# Reading a nanobody's interface with a DUF7053 protein

Target, a DUF7053 domain-containing protein from Atheliaceae (possibly one domain of it): MSFLYSTHAVQKRTLLPAGTTRETALAALHNHRLLIKLNPLVVSCDPISDSACGSTRCYDIEDRIYLLPGKLWPSAVRYTGDFTDEVDGVRVVTHAPMGFEGRAKWSVEEVEGALAIVEDATLRCPVFLMPFIKATSKSSHDKMHASLTEKIEKQEVHD

Starting nanobody: QVQLVESGGGLVQAGDSLRLSCAASGLTLGSSVNGWFRQAPGREREFVASISTSGTTIYGTDSVKGRFAISRDNAKNTMYLQMNSLKPEDTAVYYCAAIFFGSPFVAKEYWGQGTQVTVSS

Here is the predicted structure of the unmutated complex.
Amino acid sequence: MSFLYSTHAVQKRTLLPAGTTRETALAALHNHRLLIKLNPLVVSCDPISDSACGSTRCYDIEDRIYLLPGKLWPSAVRYTGDFTDEVDGVRVVTHAPMGFEGRAKWSVEEVEGALAIVEDATLRCPVFLMPFIKATSKSSHDKMHASLTEKIEKQEVHD
Amino acid sequence: QVQLVESGGGLVQAGDSLRLSCAASGLTLGSSVNGWFRQAPGREREFVASISTSGTTIYGTDSVKGRFAISRDNAKNTMYLQMNSLKPEDTAVYYCAAIFFGSPFVAKEYWGQGTQVTVSS
């Protein structure tokens, strides 16, 4: 299936609570399962055998979705995430049905004596789906940043 | 079971109109992005029109926009493609689709089996 594609970009910075260490923030960003499960619909994530060069680790991810109102008639969609750790964070490449491709860099930055989580992300998707993507993007990223910040604050950054 | 069933195709003359229907069961069209696609022999399947959950419409090309109109009847769980001023180049198998989203932006598409539209000169 071939579609016309377009790209939606997000840049978001979120300050971390006072007293947060760089080590704790980086531990969160290097915990791939933690990042994957920031999406509450994920029901599994399993490592795929090493096949890429370098430090990339690949995961097979499954979401539960609902086809009828009221969380009725559950169904599933599978996709992949490729995680490459870096000194200051992580790069993620996501591939999903219909040719969706997400690329993100998450990093820890210091700003005026405080730490922040910075996300630079793009999502390539079919053009006809872009209005939906744009309408939900801010809320989805805000929730993701809030969940991640909560994990870091509670130091729930290791499996 | 999820099922999307297209109907309303056929053989018509250039300049005629047709209305295609896509009836859904096992899923709610109004909770998804719905679309019409078409595939002519020897060509890739191409986007024709879509309607969002909120009713926003998008058309694939300028030649389709203005001649075709997509709509949805949520009470009947059915969507439609009104095709006016048909041309031989509109000859194709027409497919309907329903697209559901997860979070993050992960989508799952469900397809009908298609209905043939043939426009003779």
């Amino acid at each position: 299936m071939s579609f016309l594609y377009s790209t939606h970009a997000v840049q978001k910075r979120t300050l971390l609570p006072a007293g947060t260490t760089r080590e704790t923030a980086l531990a969160a960003l290097h915990n791939h399962r933690l990042l994957i499960k920031l999406n509450p619909l994920v029901v599994s994530c399993d490592p795929i055998s090493d096949s890429a060069c370098g430090s990339t680790r690949c995961y097979d991810i499954e979401d539960r979705i609902y086809l009828l109102p009221g969380k009725l008639w559950p169904s599933a969609v599978r996709y992949t995430g490729d995680f490459t750790d870096e000194v200051d964070g992580v790069r993620v490449v996501t591939h999903a049905p219909m040719g969706f491709e997400g690329r993100a860099k998450w990093s820890v930055e210091e700003v005026e004596g405080a730490l922040a989580i910075v996300e630079d992300a793009t999502l390539r998707c079919p053009v006809f789906l872009m209005p939906f993507i744009k309408a939900t993007s801010k809320s989805s990223h805000d929730k993701m940043h809030a969940s991640l910040t909560e994990k870091i604050e509670k130091q729930e950054v290791h499996d | 079971q999820v099922q999307l069933v297209e109907s309303g195709g056929g053989l018509v003359q250039a300049g005629d109109s047709l209305r295609l229907s896509c009836a859904a069961s096992g899923l709610t069209l109004g909770s998804s992005v719905n679309g019409w696609f078409r595939q002519a022999p020897g060509r890739e399947r191409e986007f024709v029109a879509s309607i969002s959950t909120s009713g926003t419409t998008i058309y694939g090309t300028d030649s389709v926009k203005g001649r075709f109109a997509i709509s949805r009847d949520n009470a009947k769980n059915t969507m439609y493609l009104q095709m006016n001023s048909l041309k031989p180049e509109d000859t194709a198998v027409y497919y309907c689709a329903a697209i559901f989203f997860g979070s993050p932006f992960v989508a799952k598409e469900y397809w009908g089996q298609g209905t043939q539209v043939t426009v003779s000169s």

The site includes a hydrophobic helical patch (target Phe128, Leu129, Phe132 and Ile133), a strand surface (Ile65, Val77, Tyr79, Phe100 and Leu123) and a loop carrying Leu67. The binder's CDR3 reaches all three, supported by CDR1, CDR2 and the framework. Numbering runs sequentially along each chain, without an antibody scheme, and both chains start with a phenylalanine at position 100.

Every structure and every effect on binding described here comes from computation, not experiment.

## CDR3 and the loops beside it

Problem: What does the CDR3 edit I99V do to the starting design?

Solution: It is predicted to strengthen binding, and this mutant becomes the current lead. Valine is one carbon smaller than isoleucine, yet rests against the same hydrophobic target residues, Met98, Phe128 and Leu129. The contacts alone do not explain the gain.

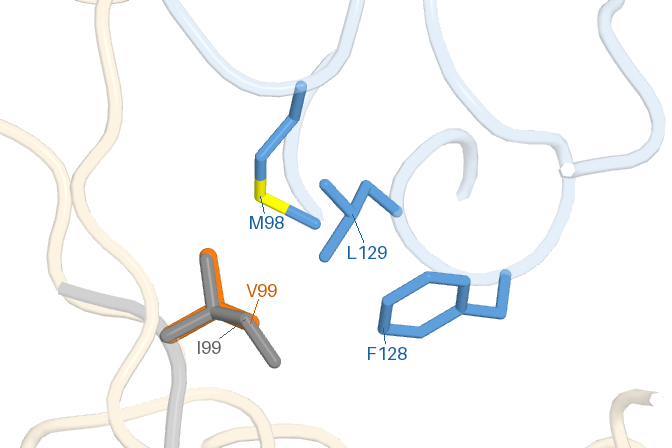
I99V beside target Met98, Phe128 and Leu129, with the old side chain gray, the new one orange and target residues blue. Only one of the repeated predictions is pictured each time, with dashes for its possible hydrogen bonds; some don't hold up in repeat predictions, and the text doesn't count them.

Problem: How does the current lead respond to I58T in CDR2 with F100R, F105Y and K108R in CDR3?

Solution: Predicted binding is about unchanged, and the edits are not kept. Binder Arg100, Tyr105 and Arg108 add hydrogen bonds to the target's Tyr66 backbone, His141 and Ser75, respectively. However, binder position 58 gives up target Phe128, and position 108 leaves target Ile65 and Val77. The polar gains may simply offset the lost packing.

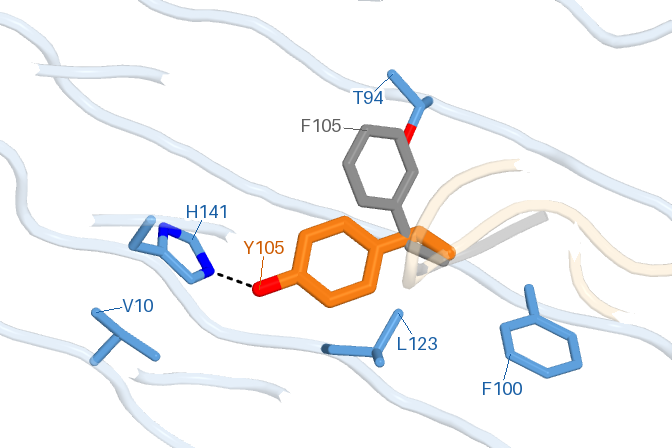
F105Y near target Phe100, Leu123 and His141.

Problem: What follows from I58L together with the CDR3 edits F101P, S103K and V106T?

Solution: This mutant is expected to be a far weaker binder, and it cannot be placed reliably on the target. In the current lead, Phe101 nestles among target Phe100, Leu129, Phe132 and Ile133, while binder Val106 lies on target Val77, Tyr79 and Ala96. Disturbing either hydrophobic contact could be costly, but no edit can be singled out.

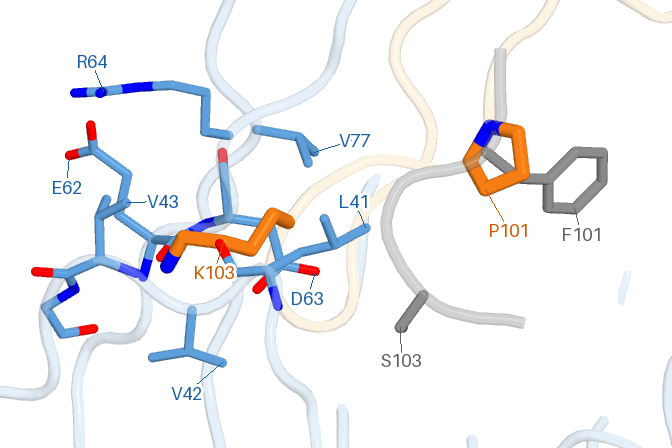
F101P and S103K laid onto the earlier design's pose, near target Leu41, Asp63 and Val77.

Problem: What is the effect of T28M alone, in CDR1?

Solution: The edit is predicted to weaken binding. Methionine keeps threonine's main-chain hydrogen bond with target Leu67 and adds packing against Leu68. Elsewhere, binder Val106 loses target Ala96 and binder Lys108 loses target Ile65, which may outweigh the local gain.

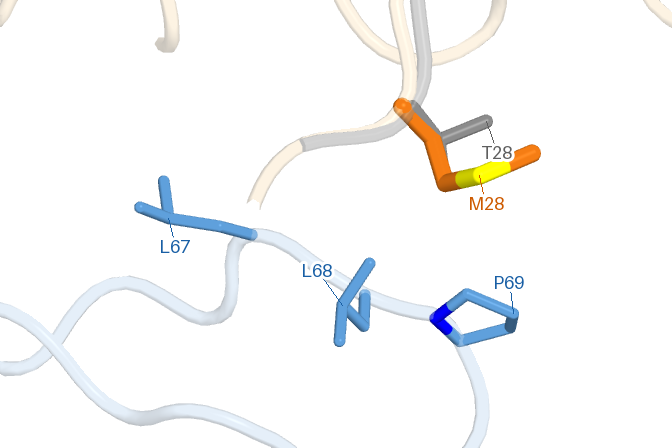
T28M alongside target Leu67, Leu68 and Pro69.

Problem: How does a mutant with S50Y in CDR2 and F101P, E109Y and Y110E in CDR3 fare?

Solution: The combination is predicted to destabilize the complex greatly. Binder Pro101 leaves the hydrophobic cluster that phenylalanine occupies, and Glu110 lacks tyrosine's hydrogen bond to target Ser75. The nanobody shifts its position. Its new Tyr50 reaches target Phe132 and Ala135, and its Tyr109 adds target Phe100 and Leu129, apparently without making up the loss.

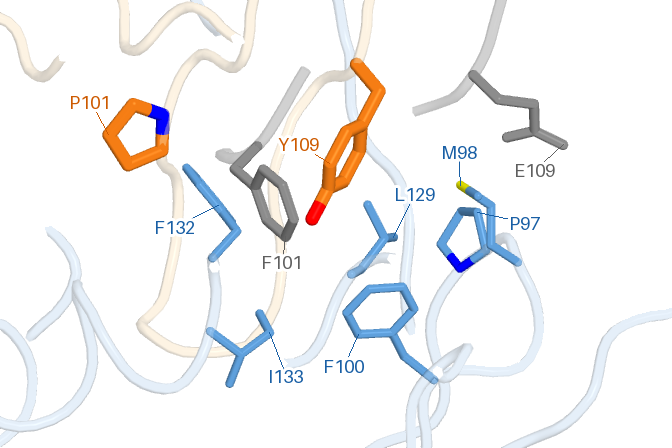
F101P and E109Y with target Met98, Phe100, Leu129 and Phe132.

Problem: What happens when G26R and L27I in CDR1 join F100H and F101W in CDR3?

Solution: Predicted binding is sharply reduced, and no dependable bound arrangement emerges. The original CDR1 residues only graze the target's Leu67 loop, whereas binder Phe100 leans on that leucine and binder Phe101 sits in the hydrophobic cluster. The CDR3 edits therefore seem the likelier cause, though this mutant cannot separate them.

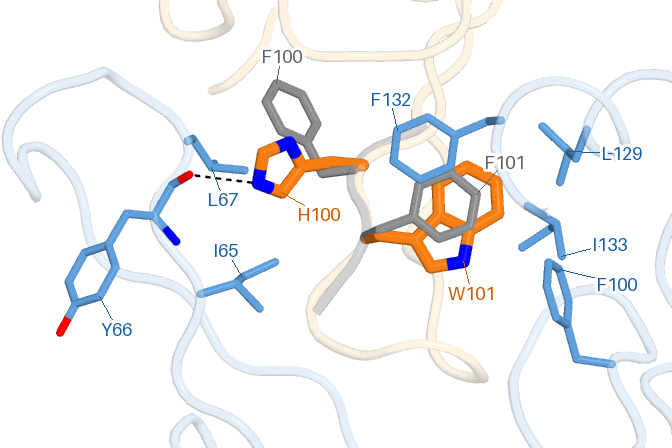
F101W and F100H with target Ile65, Leu67, Phe100 and Phe132.

Problem: What comes of L27T combined with the CDR3 edits F101N, G102L and F105W?

Solution: A much weaker binder is expected, with no trustworthy placement. Asparagine puts a polar amide at a position with nonpolar partners, leucine removes glycine's flexibility, and tryptophan enlarges the residue facing target Leu123. Any of these could contribute.

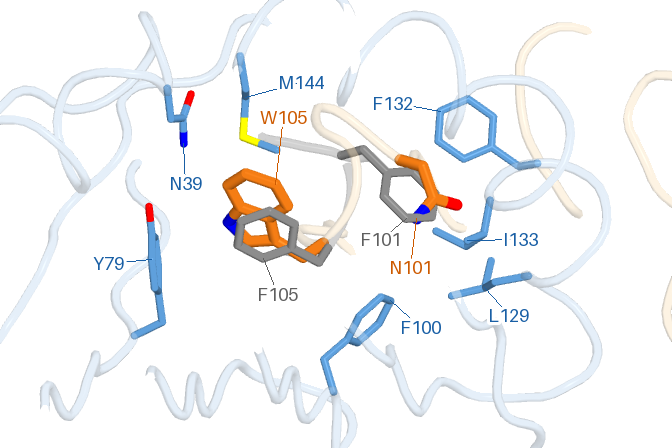
F105W and F101N among target Tyr79, Phe100, Leu129 and Ile133.

## The middle of CDR3 and the helical patch

Problem: What does F101W do by itself?

Solution: It is predicted to weaken binding severely. Tryptophan still touches target Phe100, Phe132 and Ile133, but loses Leu129. Being aromatic seems insufficient here: the larger double ring probably cannot settle as phenylalanine does.

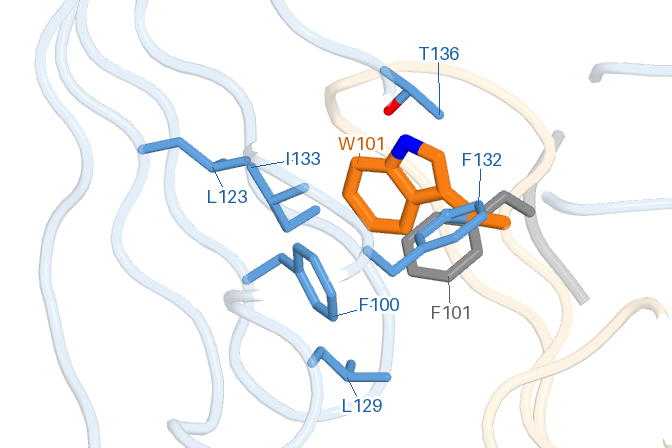
F101W with target Phe100, Leu129, Phe132 and Ile133.

Problem: How does S103H, two residues along the loop, compare with the current lead?

Solution: Predicted binding is greatly reduced. Serine's backbone hydrogen bond with target Asp63 gives way to one with Asn39, and histidine lies against target Asn39, Ser140 and Met144. Target Ser140 also changes partners, from binder Pro104 to Phe105. The bulkier residue may force a less favorable loop shape despite its added contacts.

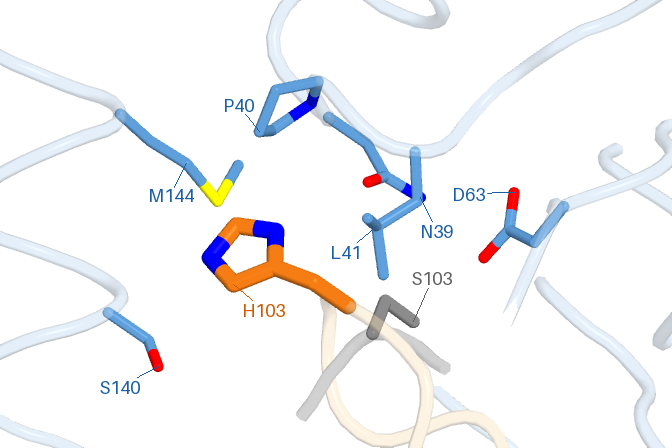
S103H near target Asn39, Asp63, Ser140 and Met144.

Problem: What is the result of the aliphatic edit F101I?

Solution: It is predicted to destabilize the complex markedly. Isoleucine holds on to target Leu129, Phe132 and Ile133 but misses target Phe100, and binder Ser103 trades its bond with target Asp63 for one with Asn39. Taken with F101W, this suggests that phenylalanine has the shape to bridge helix and strand.

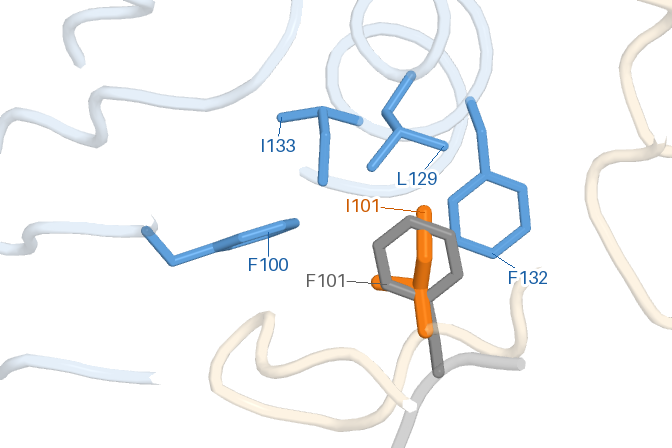
F101I against target Phe100, Leu129, Phe132 and Ile133.

Problem: What happens with V33D in CDR1 plus S103K, P104E and V106L in CDR3?

Solution: This mutant is expected to bind far more weakly, and its position on the target is uncertain. Binder Val33 normally meets target Phe128, Leu129 and Phe132, a greasy surface that offers aspartate's charge no partner. That is one plausible cause, but the mutant also adds two charges to CDR3 and enlarges its Val106.

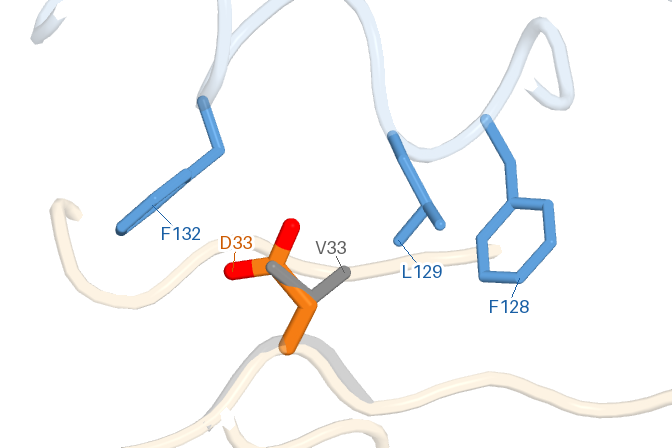
V33D laid onto the earlier design's pose, beside target Phe128, Leu129 and Phe132.

Problem: How do four aromatic edits, G26Y and V33Y in CDR1 and P104Y and E109W in CDR3, affect the complex?

Solution: Together they are predicted to destabilize it. Binder Tyr26 meets target Trp73, binder Tyr104 hydrogen-bonds to target Ser137, and binder Trp109 extends to the helical patch. Yet target Phe128 loses contact with binder positions 33, 50 and 58. The new rings may cost more in existing fit than they add.

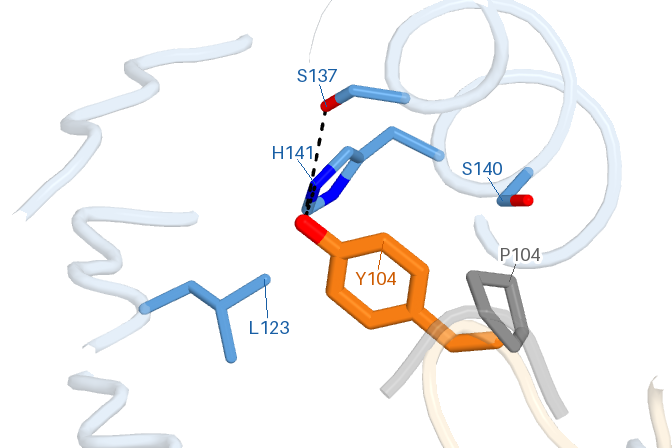
P104Y beside target Ser137, Ser140 and His141.

## The strand surface and its borders

Problem: What does the single CDR3 edit F100L change?

Solution: Predicted binding is essentially unchanged, so the current lead still carries only I99V. Leucine keeps the contact with target Leu67 and adds Ile65, while the hydrogen bonds from binder Thr28 and Ser103 disappear. A ring appears dispensable at binder position 100.

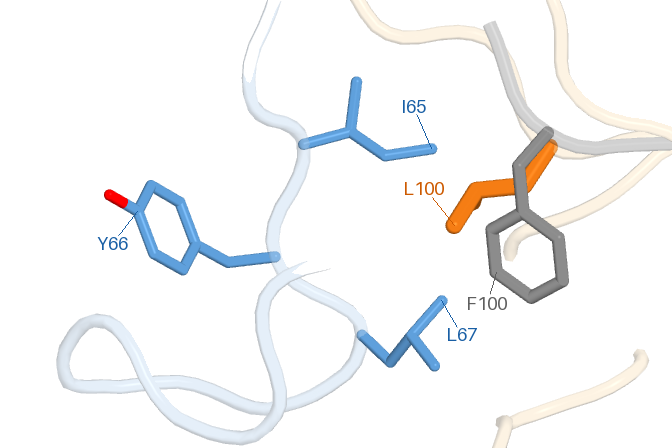
F100L next to target Ile65, Tyr66 and Leu67.

Problem: What is the effect of F105D, which exchanges a CDR3 ring for a charge?

Solution: Predicted binding is improved, and F105D joins I99V in the current lead. Aspartate touches target Leu123 just as phenylalanine does, and binder Lys108 loses target Ile65. No new bond accounts for the improvement. Perhaps this position is exposed enough for a small charged group to stay hydrated.

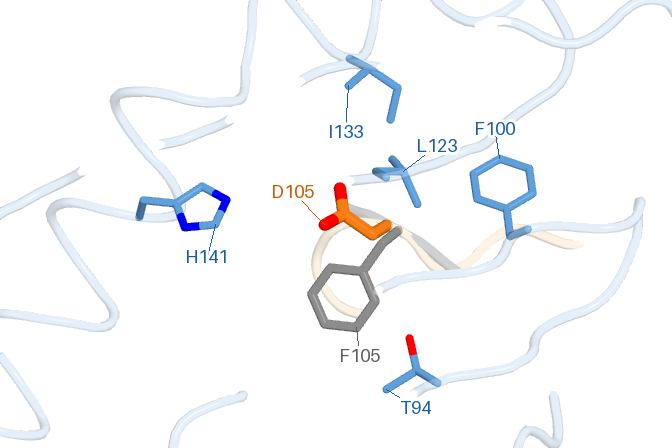
F105D near target Thr94, Leu123 and His141.

Problem: How does S52D in CDR2 fare alongside F100V, G102A and P104V in CDR3?

Solution: The set is predicted to stabilize the complex, and all four edits enter the current lead. Binder Val104 lies along target Ile133, Ser137 and Ser140, replacing proline's contacts with Asn39 and Ser140. Binder Ala102 meets target Asp63, and binder Val100 covers target Ile65 as well as Leu67. Binder Asp52 only brushes target Phe132, though its neighbor Thr53 now rests on that ring. These modest packing gains may together outweigh the lost hydrogen bonds to target Ser2 and Asp63.

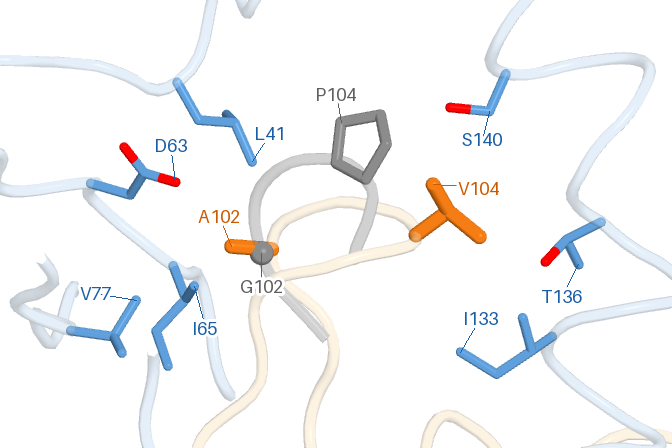
P104V and G102A with target Asp63, Ile65, Ile133 and Ser140.

Problem: What does V106Y in CDR3 do to the current lead?

Solution: It is predicted to weaken binding greatly. Valine sits on target Val77 and Tyr79. Tyrosine leaves Val77, spreads to target Thr94, Ala96 and Phe100, and hydrogen-bonds to Thr94. Meanwhile, binder Ala102 moves from target Asp63 to Val77, suggesting that the large ring displaces the loop.

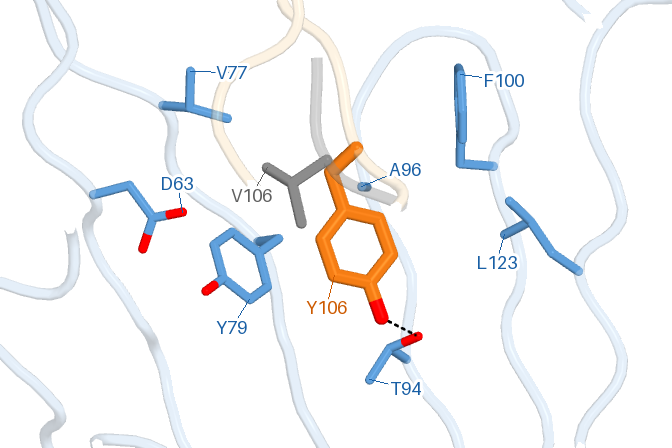
V106Y among target Val77, Tyr79, Thr94 and Ala96.

Problem: What follows from T28V and V33L in CDR1 with V104T and E109F in CDR3?

Solution: Predicted binding falls steeply. Binder Val28 lacks the main-chain bond to target Leu67, binder Leu33 keeps only target Leu129, and binder Thr104 exchanges valine's helical contacts for target Thr136. Binder Phe109 covers target Met98 and Phe128 as binder Val99 loses both, so the two may compete for space. The blame cannot be assigned to one edit.

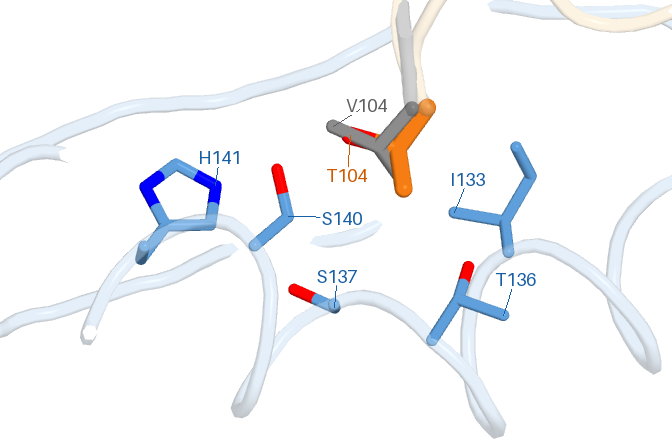
V104T beside target Ile133, Thr136, Ser137 and Ser140.

Problem: What is the outcome of V33K in CDR1 with S103H, V104I and D105I in CDR3?

Solution: This mutant is expected to be a much weaker binder, and no reliable complex is modelled. Lysine brings a charge to a position facing target Phe128, Leu129 and Phe132, while both isoleucines replace residues adopted earlier. S103H, unfavorable by itself in an earlier lead, is a reasonable suspect too.

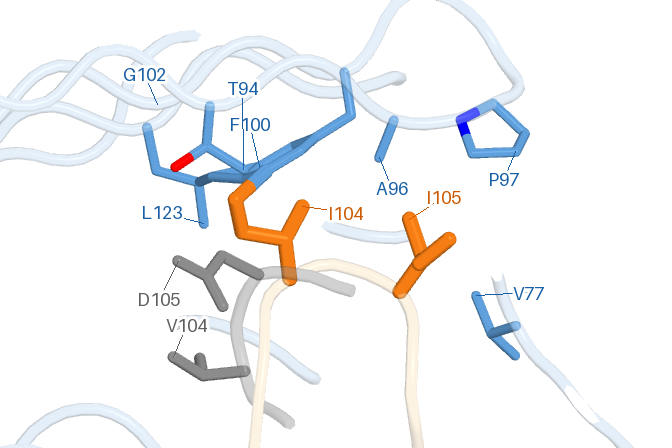
V104I and D105I near target Val77, Thr94, Phe100 and Leu123.

## The whole interface

The best design carries S52D, I99V, F100V, G102A, P104V and F105D. It is predicted to bind far more strongly than the starting nanobody, and its interface is modelled with confidence.

Final nanobody: QVQLVESGGGLVQAGDSLRLSCAASGLTLGSSVNGWFRQAPGREREFVASIDTSGTTIYGTDSVKGRFAISRDNAKNTMYLQMNSLKPEDTAVYYCAAVVFASVDVAKEYWGQGTQVTVSS

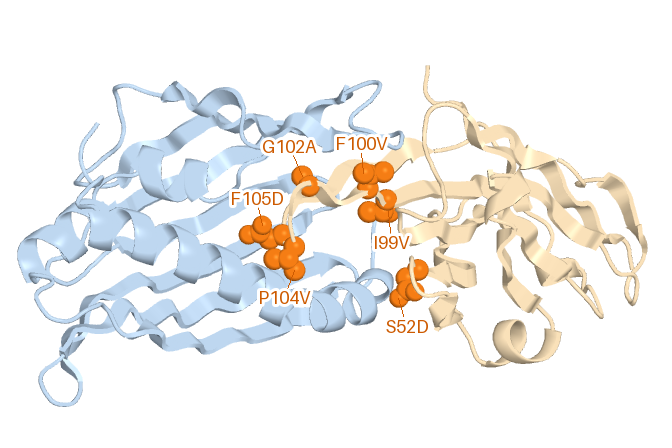
The whole final complex, with the target pale blue, the binder pale orange and side chains that differ from the start as orange spheres.

The predictions favor a binder that covers the target's helical patch with closely fitted hydrophobic side chains. Binder Phe101 is the clearest case, since neither tryptophan nor isoleucine substitutes for it. Binder Val33, Ile58 and Val99 share the patch with framework Phe37 and Phe47. On the strands, compact Val106 is favored over tyrosine. At the target's Leu67 loop, binder Thr28 is preferred to methionine, and binder Tyr110 adds packing and a hydrogen bond to nearby target Ser75.

Elsewhere in CDR3, the predictions favor modest size: serine at 103, aspartate over phenylalanine at 105, and Ala102 and Val104, although those two are supported only as part of a group. Binder position 100 accepts an aliphatic side chain.

The edits to avoid are replacements of Phe101 and added bulk at 103 or 106. Charges at 33 and aromatic rings at 109 also look unfavorable, but only on the evidence of combined mutants. Against this target, new contacts often fail to improve predicted binding when they come at the expense of existing packing.